# Nanobody variants against an archaeal rRNA methyltransferase

The starting design was a 122-residue nanobody modelled against archaeal ribosomal RNA large subunit methyltransferase E.

Target sequence: MRKDFYFKKAKSQGYLARSIYKLFEVNKKYKLISPNSKVLDLGCSPGSWVQACLELNVKEIVGVDINEVKIEDKRFKFIKKDINKLDTKKLGKFDVVLSDLAPSTSGNKDLDVDRSINLSYTALKIAKKTLKPNGNFLVKVFQGSEFEELLKEIKKYFQFTKSYKPKSTRKSSKEIYIIAIKYIK

Starting design: EVQLVESGGGLVQPGGSLTLSCAASGSTSRIFIMAWYRQAPGKKRELVAGINRYGGTEYMDSVKGRFTISRDNAKNSVYLQMNSLRAEDTAVYYCAALQLLPGSGGDIKDYWGQGTLVTVSS

In silico complex, binder last:
């Protein structure tokens, strides 16, 4: 059974592999990231998605995080900054915006969901200012009562939008992704 | 096609040290993770340590501070330095590699070595 096999394989792998599997799984299905594309990665630490993009032969990837990323590649540019303080006017335009942001776990699930939703709206705001026309957006969010409103808001700006839970994600996790294809602008 | 060849296993006394080596050969481009797993008799295979192409590492809790994984990308090789060995570290150790297949946009192939036995015994 494909779902059970993929979940068992992801469970037997460490964090490094699981994070990369999630992005590769999404990209295999939806082809968000193409060779020679320019990518913005919001919340890029510790760098698993930066690595995945480099393996996909992107032209350039700009990563933003408050935590350091130890990746040495001429295609990778790192900005150490809180995304809420990011000056998007200096960034240029991108073919793809990725957001794998999560709040620090507080032990209060409702608070963590609220923080995740707020991070997702911030990521959308940045994507609207930094995506090229027909660019793609991928955002992680913790599924909760406001998820459908966020999905509806994202749908306003993209030709195709869908929620997706990677097979490599634990079933108990509230983590889900919104895939948004071909930015309308 | 990728082939993995392990070496360095053997018999060692408790408190001793051993270095495992694994070399990848063949079509080795786009190997993004290399790792060591182990399996003791009657137990499930478990991840010991993993390393990406850019120096990021992870370790199972019981080996942190005792084992060090390292990688030489030019040689497509991974190493496991095992210090302060204990009887519970006795197992067959397997090298693993994860490769992103060309043109797939996300297809991953995993490769496994044949294993090398580490025995920690007085």
């Amino acid at each position: 059974m494909r779902k059970d096999f993929y979940f068992k394989k992801a469970k037997s792998q460490g964090y490094l592999a699981r994070s990369i599997y999630k992005l590769f799984e999404v990209n295999k299905k939806y082809k968000l990231i193409s060779p020679n594309s320019k990518v913005l990665d919001l919340g890029c630490s510790p760098g698993s998605w930066v690595q995945a993009c480099l393996e996909l032969n992107v032209k350039e990837i700009v990563g933003v995080d408050i935590n350091e990323v130890k990746i040495e590649d001429k295609r990778f540019k790192f900005i150490k900054k809180d995304i809420n303080k990011l000056d998007t006017k200096k960034l240029g335009k991108f073919d793809v915006v990725l957001s794998d942001l999560a709040p620090s776990t507080s032990g209060n699930k409702d608070l963590d969901v609220d923080r995740s939703i707020n991070l997702s709206y911030t990521a959308l705001k940045i994507a609207k200012k930094t995506l090229k026309p027909n660019g793609n957006f991928l955002v992680k969010v913790f599924q909760g009562s406001e998820f459908e409103e966020l999905l509806k808001e994202i749908k306003k700006y993209f030709q195709f939008t869908k929620s997706y839970k990677p097979k490599s994600t634990r079933k108990s996790s509230k983590e889900i992704y919104i895939i948004a294809i071909k930015y309308i602008k | 096609e990728v082939q993995l060849v392990e070496s360095g296993g053997g018999l060692v006394q408790p408190g001793g040290s051993l270095t495992l080596s694994c070399a990848a050969s063949g079509s080795t481009s786009r190997i993004f993770i290399m790792a060591w797993y182990r399996q003791a008799p009657g137990k499930k295979r478990e991840l010991v340590a993993g390393i990406n192409r850019y120096g990021g590492t992870e370790y199972m809790d019981s080996v942190k501070g005792r084992f060090t994984i390292s990688r030489d990308n030019a040689k497509n090789s991974v190493y496991l330095q095992m210090n302060s060995l204990r009887a519970e570290d006795t197992a067959v150790y397997y090298c693993a590699a994860l490769q992103l297949l060309p043109g797939s946009g996300g297809d991953i192939k995993d490769y496994w070595g044949q294993g090398t036995l580490v025995t920690v015994s007085s």

Nothing was measured in a lab: every structure and outcome was a computer prediction. Residues are numbered sequentially along each chain, without an antibody numbering scheme.

The binder sat on a largely helical surface. In CDR1, F32 lay against target I20, F24 and E55. In CDR2, N52 hydrogen-bonded to target Q51, R53 paired with target E55, Y54 rested on target Q51, L54 and I71, and E58 hydrogen-bonded to the target backbone at Y15 and L16. CDR3 placed L98, L100 and I108 across target Y21, F24 and L56, while D107 and D110 formed salt bridges with target K28 and K9, respectively.

Each design was made from the working design, the best so far, and only improvements were carried forward.

## 1. L98F/L100H

L98F/L100H was evaluated, and the result was a looser predicted binder than the starting design. L98 had touched target Y21, and L100 target F24, E55 and L56. No reliable pose emerged, but phenylalanine may have crowded its site, or polar histidine may have suited the hydrophobic patch poorly.

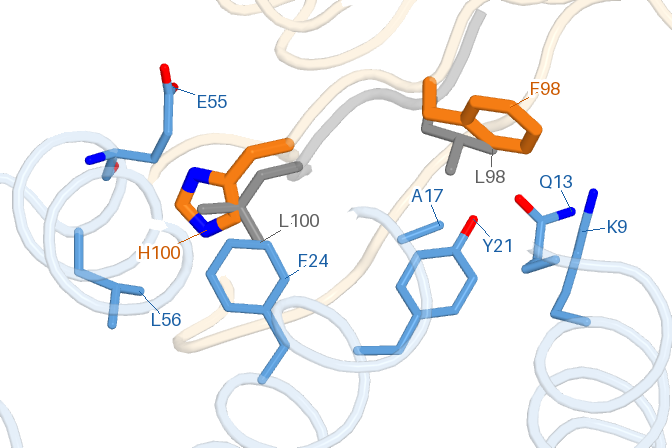
L98F and L100H near target Y21, F24 and L56, with old side chains gray, new ones orange and target residues blue. These views use one predicted model apiece and draw its polar contacts as dashes; the text follows the consensus of the predictions, so the two can differ.

## 2. G50D/Y54L

With G50D/Y54L in place, the target was predicted to be engaged far worse than by the working design. The binder could not be placed with confidence. Leucine removed the ring that had covered target Q51, L54 and I71, while aspartate added charge where G50 had grazed hydrophobic target L16. Either could have been costly.

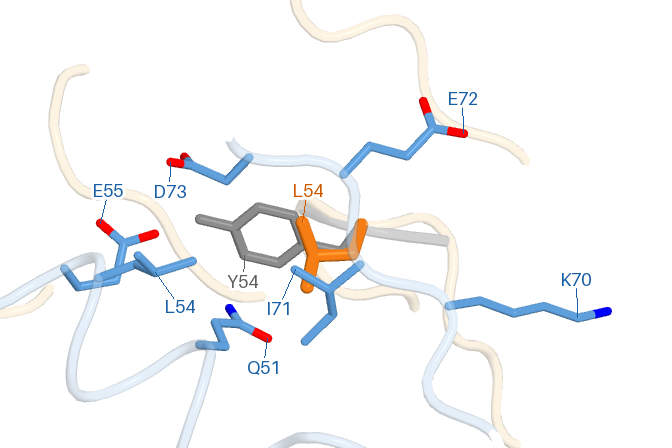
Y54L laid onto the earlier pose, beside target Q51, L54 and I71.

## 3. R30L/G56K

The binder bearing R30L/G56K performed like the working design in the prediction. L30 gave up arginine's hydrogen bond to the backbone of target E55, while K56 leaned on target L16, which glycine had only brushed. These changes were perhaps minor or offsetting, and neither was kept.

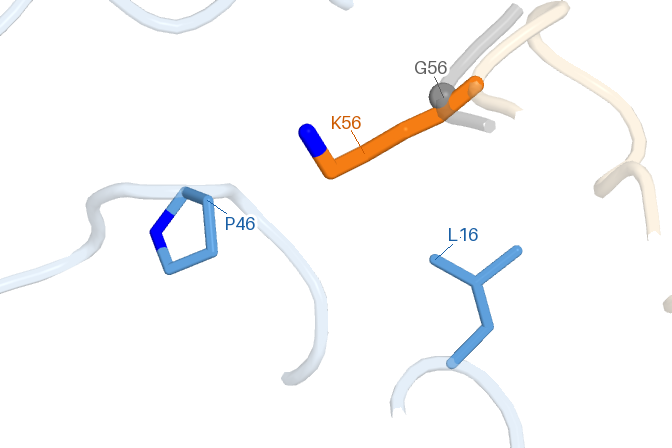
G56K beside target L16 and P46.

## 4. L100A/G106S

Variant L100A/G106S, assessed against the target, showed a loss in predicted affinity. Its pose was uncertain. Alanine was probably too short to replace L100 against target F24, E55 and L56, although serine could also have disturbed the loop where G106 had skimmed target F24 and K28.

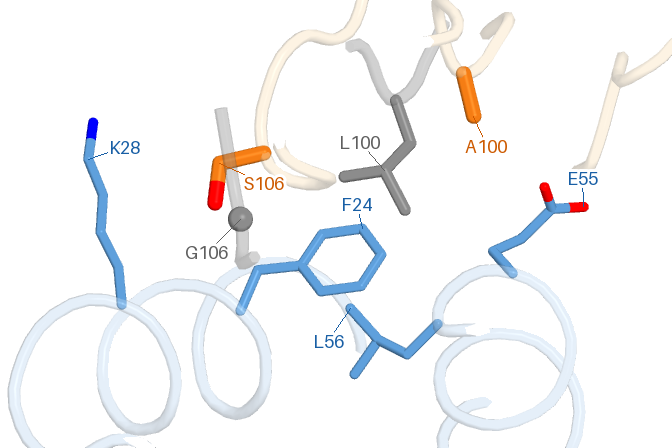
L100A and G106S near target F24, K28, E55 and L56.

## 5. E58L/D107W

Evaluation of E58L/D107W gave a far looser predicted binder than the working design, with no dependable pose. Leucine could not reproduce E58's side-chain hydrogen bonds to the backbone of target Y15 and L16, nor tryptophan D107's salt bridge with target K28. The two effects could not be separated.

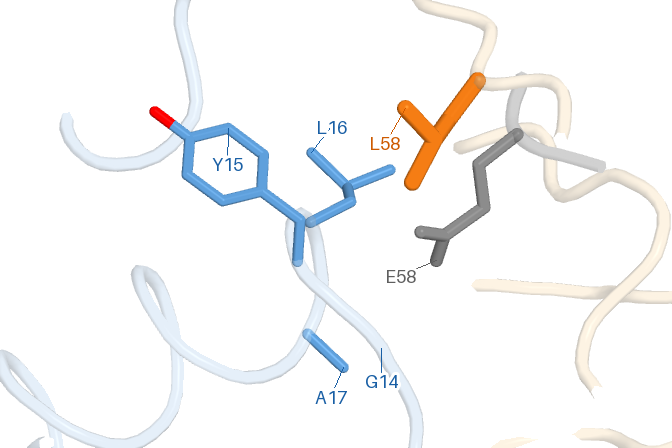
E58L beside target G14, Y15, L16 and A17.

## 6. Y54R/S104E

With Y54R/S104E, modelled engagement was far worse than with the working design. The binder's placement was unresolved. Flexible, charged arginine may have been a poor substitute for a flat ring against target L54 and I71. S104 had only grazed target K28, but glutamate there may also have contributed.

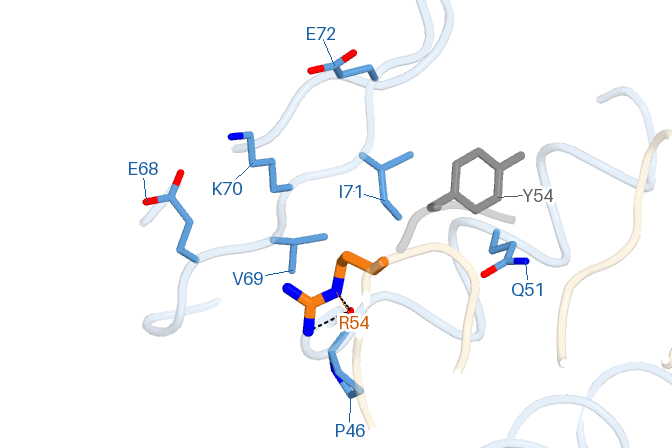
Y54R near target P46, Q51 and I71.

## 7. Y54W/E58R

The binder carrying Y54W/E58R was predicted to underperform the working design, and no trustworthy pose was found. Tryptophan kept an aromatic face at position 54 but needed more room. Arginine replaced a hydrogen-bond acceptor with a donor, plausibly a mismatch for the target backbone at Y15 and L16.

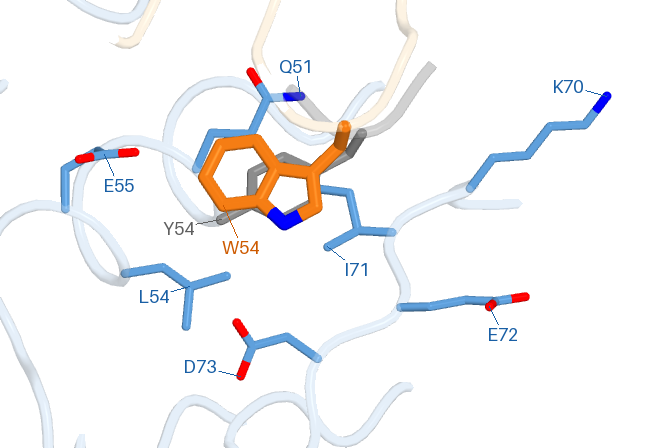
Y54W near target Q51, L54, I71 and D73.

## 8. G105A/D107I

Variant G105A/D107I showed essentially no change in computed affinity and was not kept. A105 preserved the backbone hydrogen bond to target N27. I107 lost the salt bridge with target K28 and found no lasting partner, suggesting that this charge pair was dispensable and that E58L was the likelier culprit in design 5.

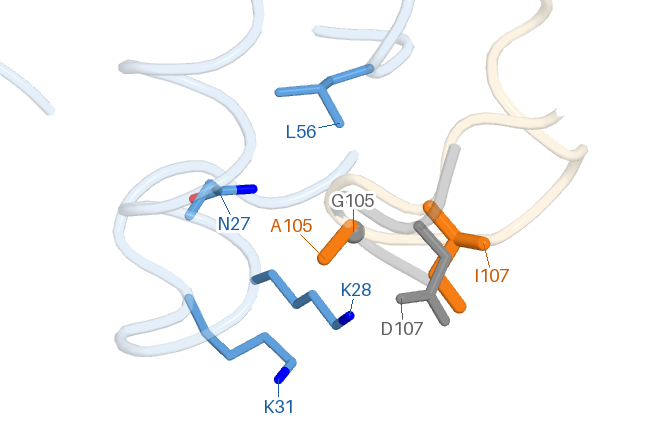
G105A and D107I near target N27 and K28.

## 9. G50W/G106D

G50W/G106D was evaluated next and gave a looser predicted binder than the working design. Both glycines had lain close to the target, G50 by its L16 and G106 by its F24 and K28. The added bulk or charge may not have fitted, though the pose was too uncertain to tell.

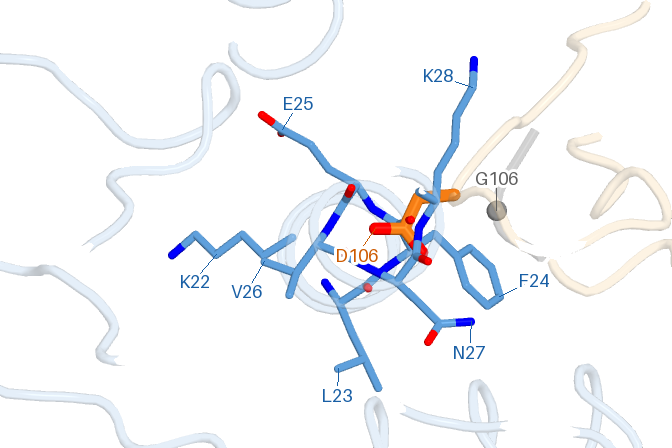
G106D laid onto the earlier pose, near target F24, E25 and K28.

## 10. S29F/N52S

With S29F/N52S in place, the target was expected to be engaged far worse than by the working design. No convincing pose emerged. N52 had both touched and hydrogen-bonded to target Q51, and the smaller serine may have failed to do both. S29 had made no stable contact, but phenylalanine could have altered CDR1.

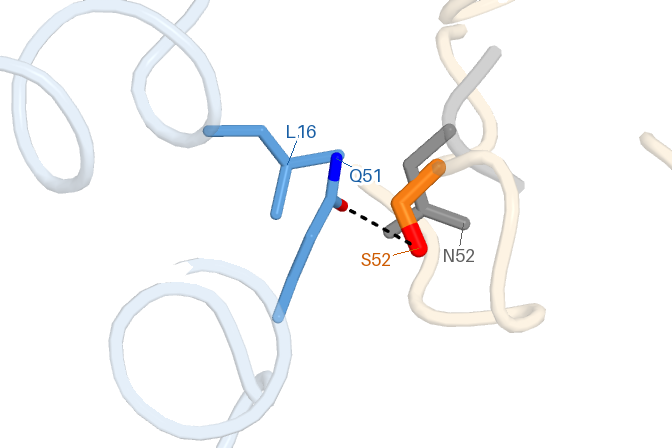
N52S beside target L16 and Q51.

## 11. G56Q/G106M

The binder bearing G56Q/G106M outperformed the working design in the prediction and replaced it. Where the glycines had hardly reached the target, Q56 hydrogen-bonded to the backbone of target P46 and lay against target G47 and I71. M106 covered target F24 and L56 and made a backbone hydrogen bond to target Y6.

Binder T57 and E58 also gained contacts with target Y15. Together these apparently outweighed the contacts lost by binder R30, F32 and G105.

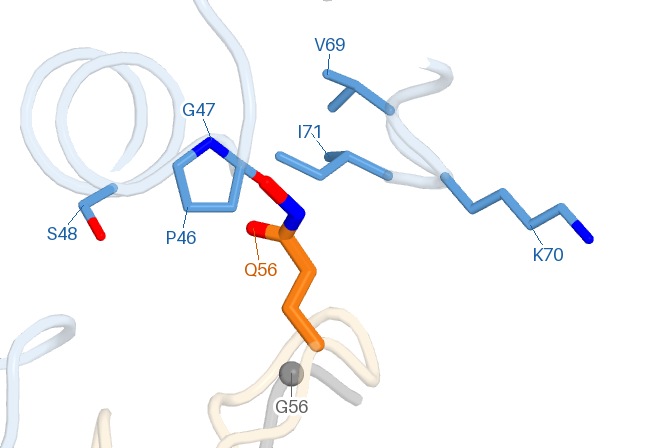
G56Q near target P46, G47 and I71.

## 12. Y54H/M106V

Variant Y54H/M106V showed a loss in predicted affinity relative to the new working design. V106 kept methionine's partners. Y54 had spanned target Q51, L54, I71 and D73, whereas H54 retained only I71 and added a hydrogen bond to the backbone of target K70. Nearby binder N52, Q56 and T57 also lost contacts, making the smaller ring the likelier cause.

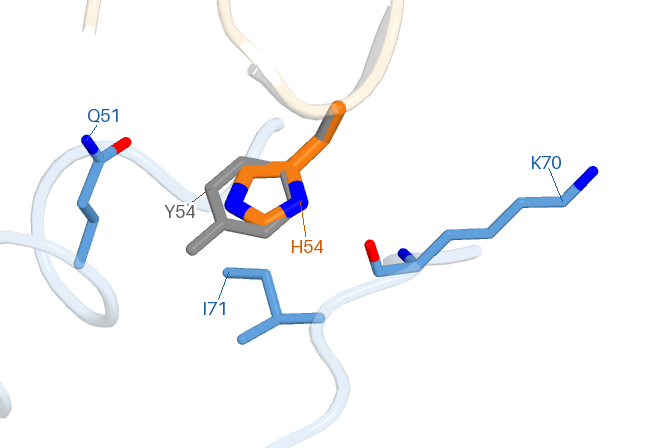
Y54H near target Q51, K70 and I71, with the old binder laid onto the new pose.

## 13. N52T/L98I

Evaluation of N52T/L98I gave a tighter predicted binder, which became the working design. T52 kept both interactions with target Q51 and added contact with target L16, perhaps through the methyl group that serine lacked in design 10. I98 settled against target Q13, which L98 had by then only brushed. Binder R30 engaged target E55 again, while binder Y37 lost its hydrogen bonds. Neither mutation could be credited alone.

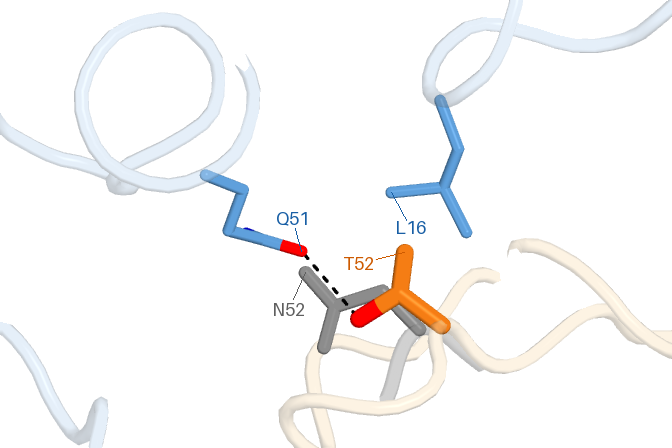
N52T beside target L16 and Q51.

## 14. R30S/M106G

With R30S/M106G in place, the target was predicted to be engaged better, and both mutations were carried forward. Yet S30 lost the salt bridge and hydrogen bond to target E55, and G106 lost most of methionine's contact. Elsewhere, binder F32 regained target F24, and binder Y37 and Q56 hydrogen-bonded to the target backbone at S12 and P46. The local contacts did not explain the gain, though smaller residues may have let the loops settle.

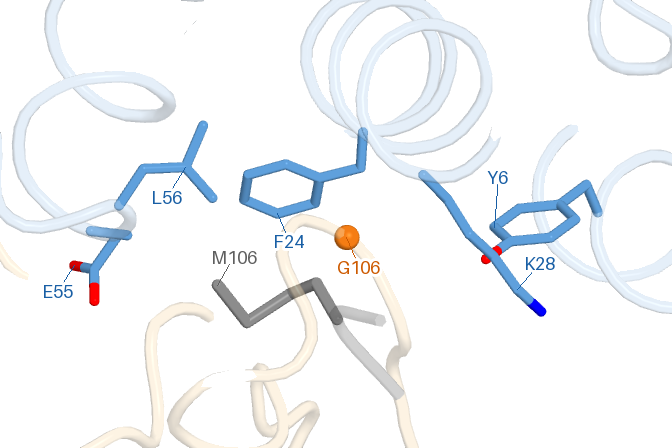
M106G near target Y6, F24 and L56.

## 15. F32R/E58I

The binder carrying F32R/E58I fell far below the working design in the prediction and had no reliable pose. Arginine put charge where F32 had nestled among target I20, Y21 and F24, and isoleucine lacked E58's carboxylate for bonding to the target backbone. Either change could have removed an anchor.

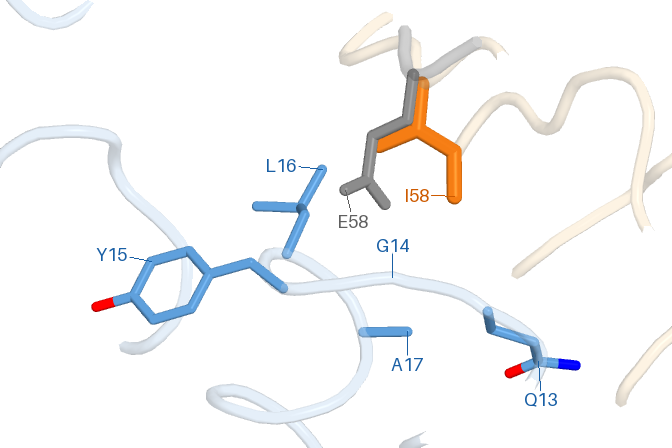
E58I beside target G14, Y15 and L16.

## 16. S104G/I108V

Variant S104G/I108V showed a large loss in computed affinity. V108 still touched target Y21 and F24, and G104 grazed target N27 and L56, where serine had no stable partner. Binder Y54 lost target I71, and binder G105 lost a hydrogen bond to target N27. A looser loop or thinner packing was possible, but the contacts did not explain so large a drop.

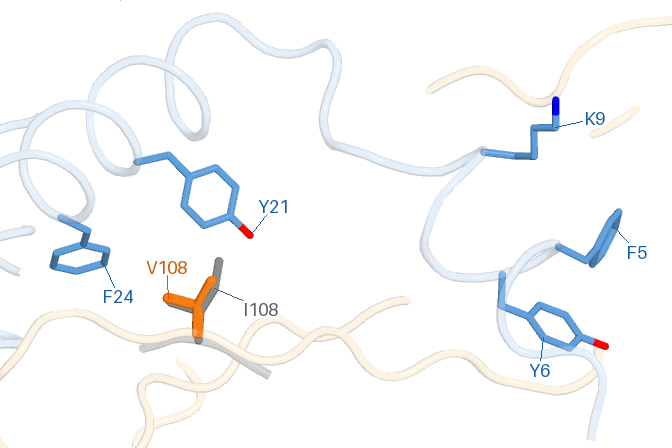
I108V near target Y21 and F24.

## 17. I98A/D110K

I98A/D110K was evaluated, and the resulting binder, predicted to be tighter, became the working design. A98 kept the contact with target Y21 that I98 had by then adopted. K110 exchanged aspartate's salt bridge with target K9 for contact with that same tyrosine, while binder T52 lost target L16. Lysine's long chain and positive charge can suit an aromatic ring, and alanine may have made room, but neither was tested alone.

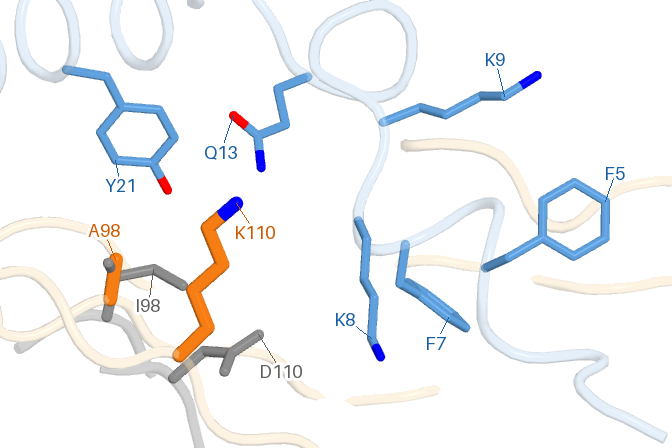
I98A and D110K near target K9, Q13 and Y21.

## 18. F32K/I33W

With F32K/I33W, modelled engagement was far worse than with the working design, and the pose was unresolved. As in design 15, a positive charge replaced the ring facing target I20, Y21 and F24. Tryptophan may also have been too large for I33's place against target A17.

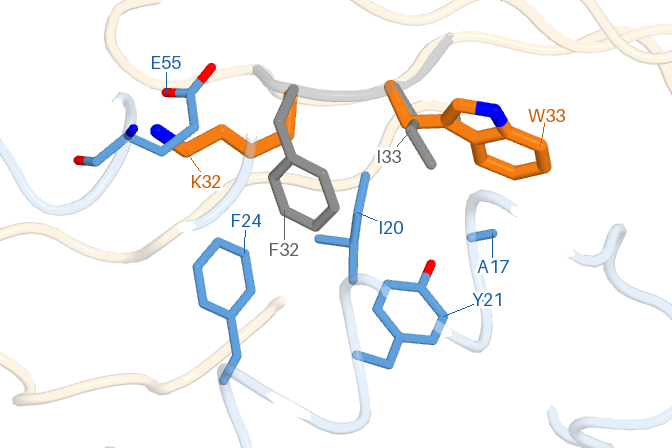
F32K and I33W laid onto the earlier pose, near target A17, I20, Y21 and F24.

## The final design and what the target favors

Design 17 was the best overall. It ranked far above the start, had a confidently predicted interface, and differed from the start by R30S/N52T/G56Q/L98A/D110K.

Final sequence: EVQLVESGGGLVQPGGSLTLSCAASGSTSSIFIMAWYRQAPGKKRELVAGITRYGQTEYMDSVKGRFTISRDNAKNSVYLQMNSLRAEDTAVYYCAAAQLLPGSGGDIKKYWGQGTLVTVSS

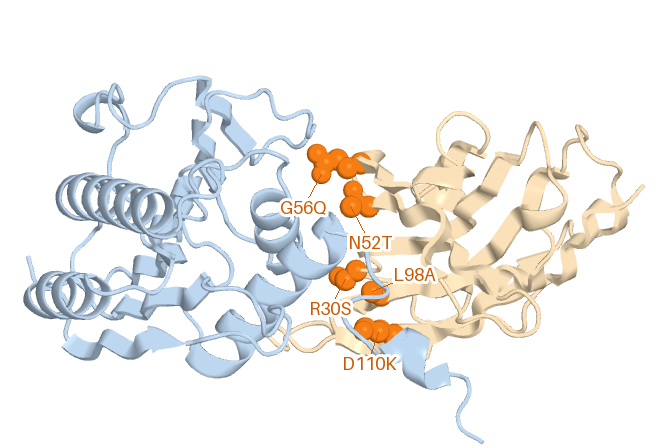
The final complex, with the target pale blue, the binder pale orange and side chains that differ from the start as orange spheres.

Because mutations came in pairs, preferences at single positions are inferences. The predictions favored hydrophobic cover for target I20, Y21, F24 and L56, supplied by binder F32, L100 and I108, with small A98 and long K110 beside target Y21. In CDR2, they favored tyrosine at 54 across target Q51, L54 and I71, threonine at 52 bonding to target Q51, and glutamine at 56 and glutamate at 58 bonding to the target backbone. Small residues sufficed at binder positions 30 and 106, and the salt bridges to target K9 and K28 appeared expendable.

The predictions disfavored binders that put positive charge at 32, replaced Y54, E58 or L100, or enlarged G50. Even the mild-looking S104G/I108V was a pair to avoid.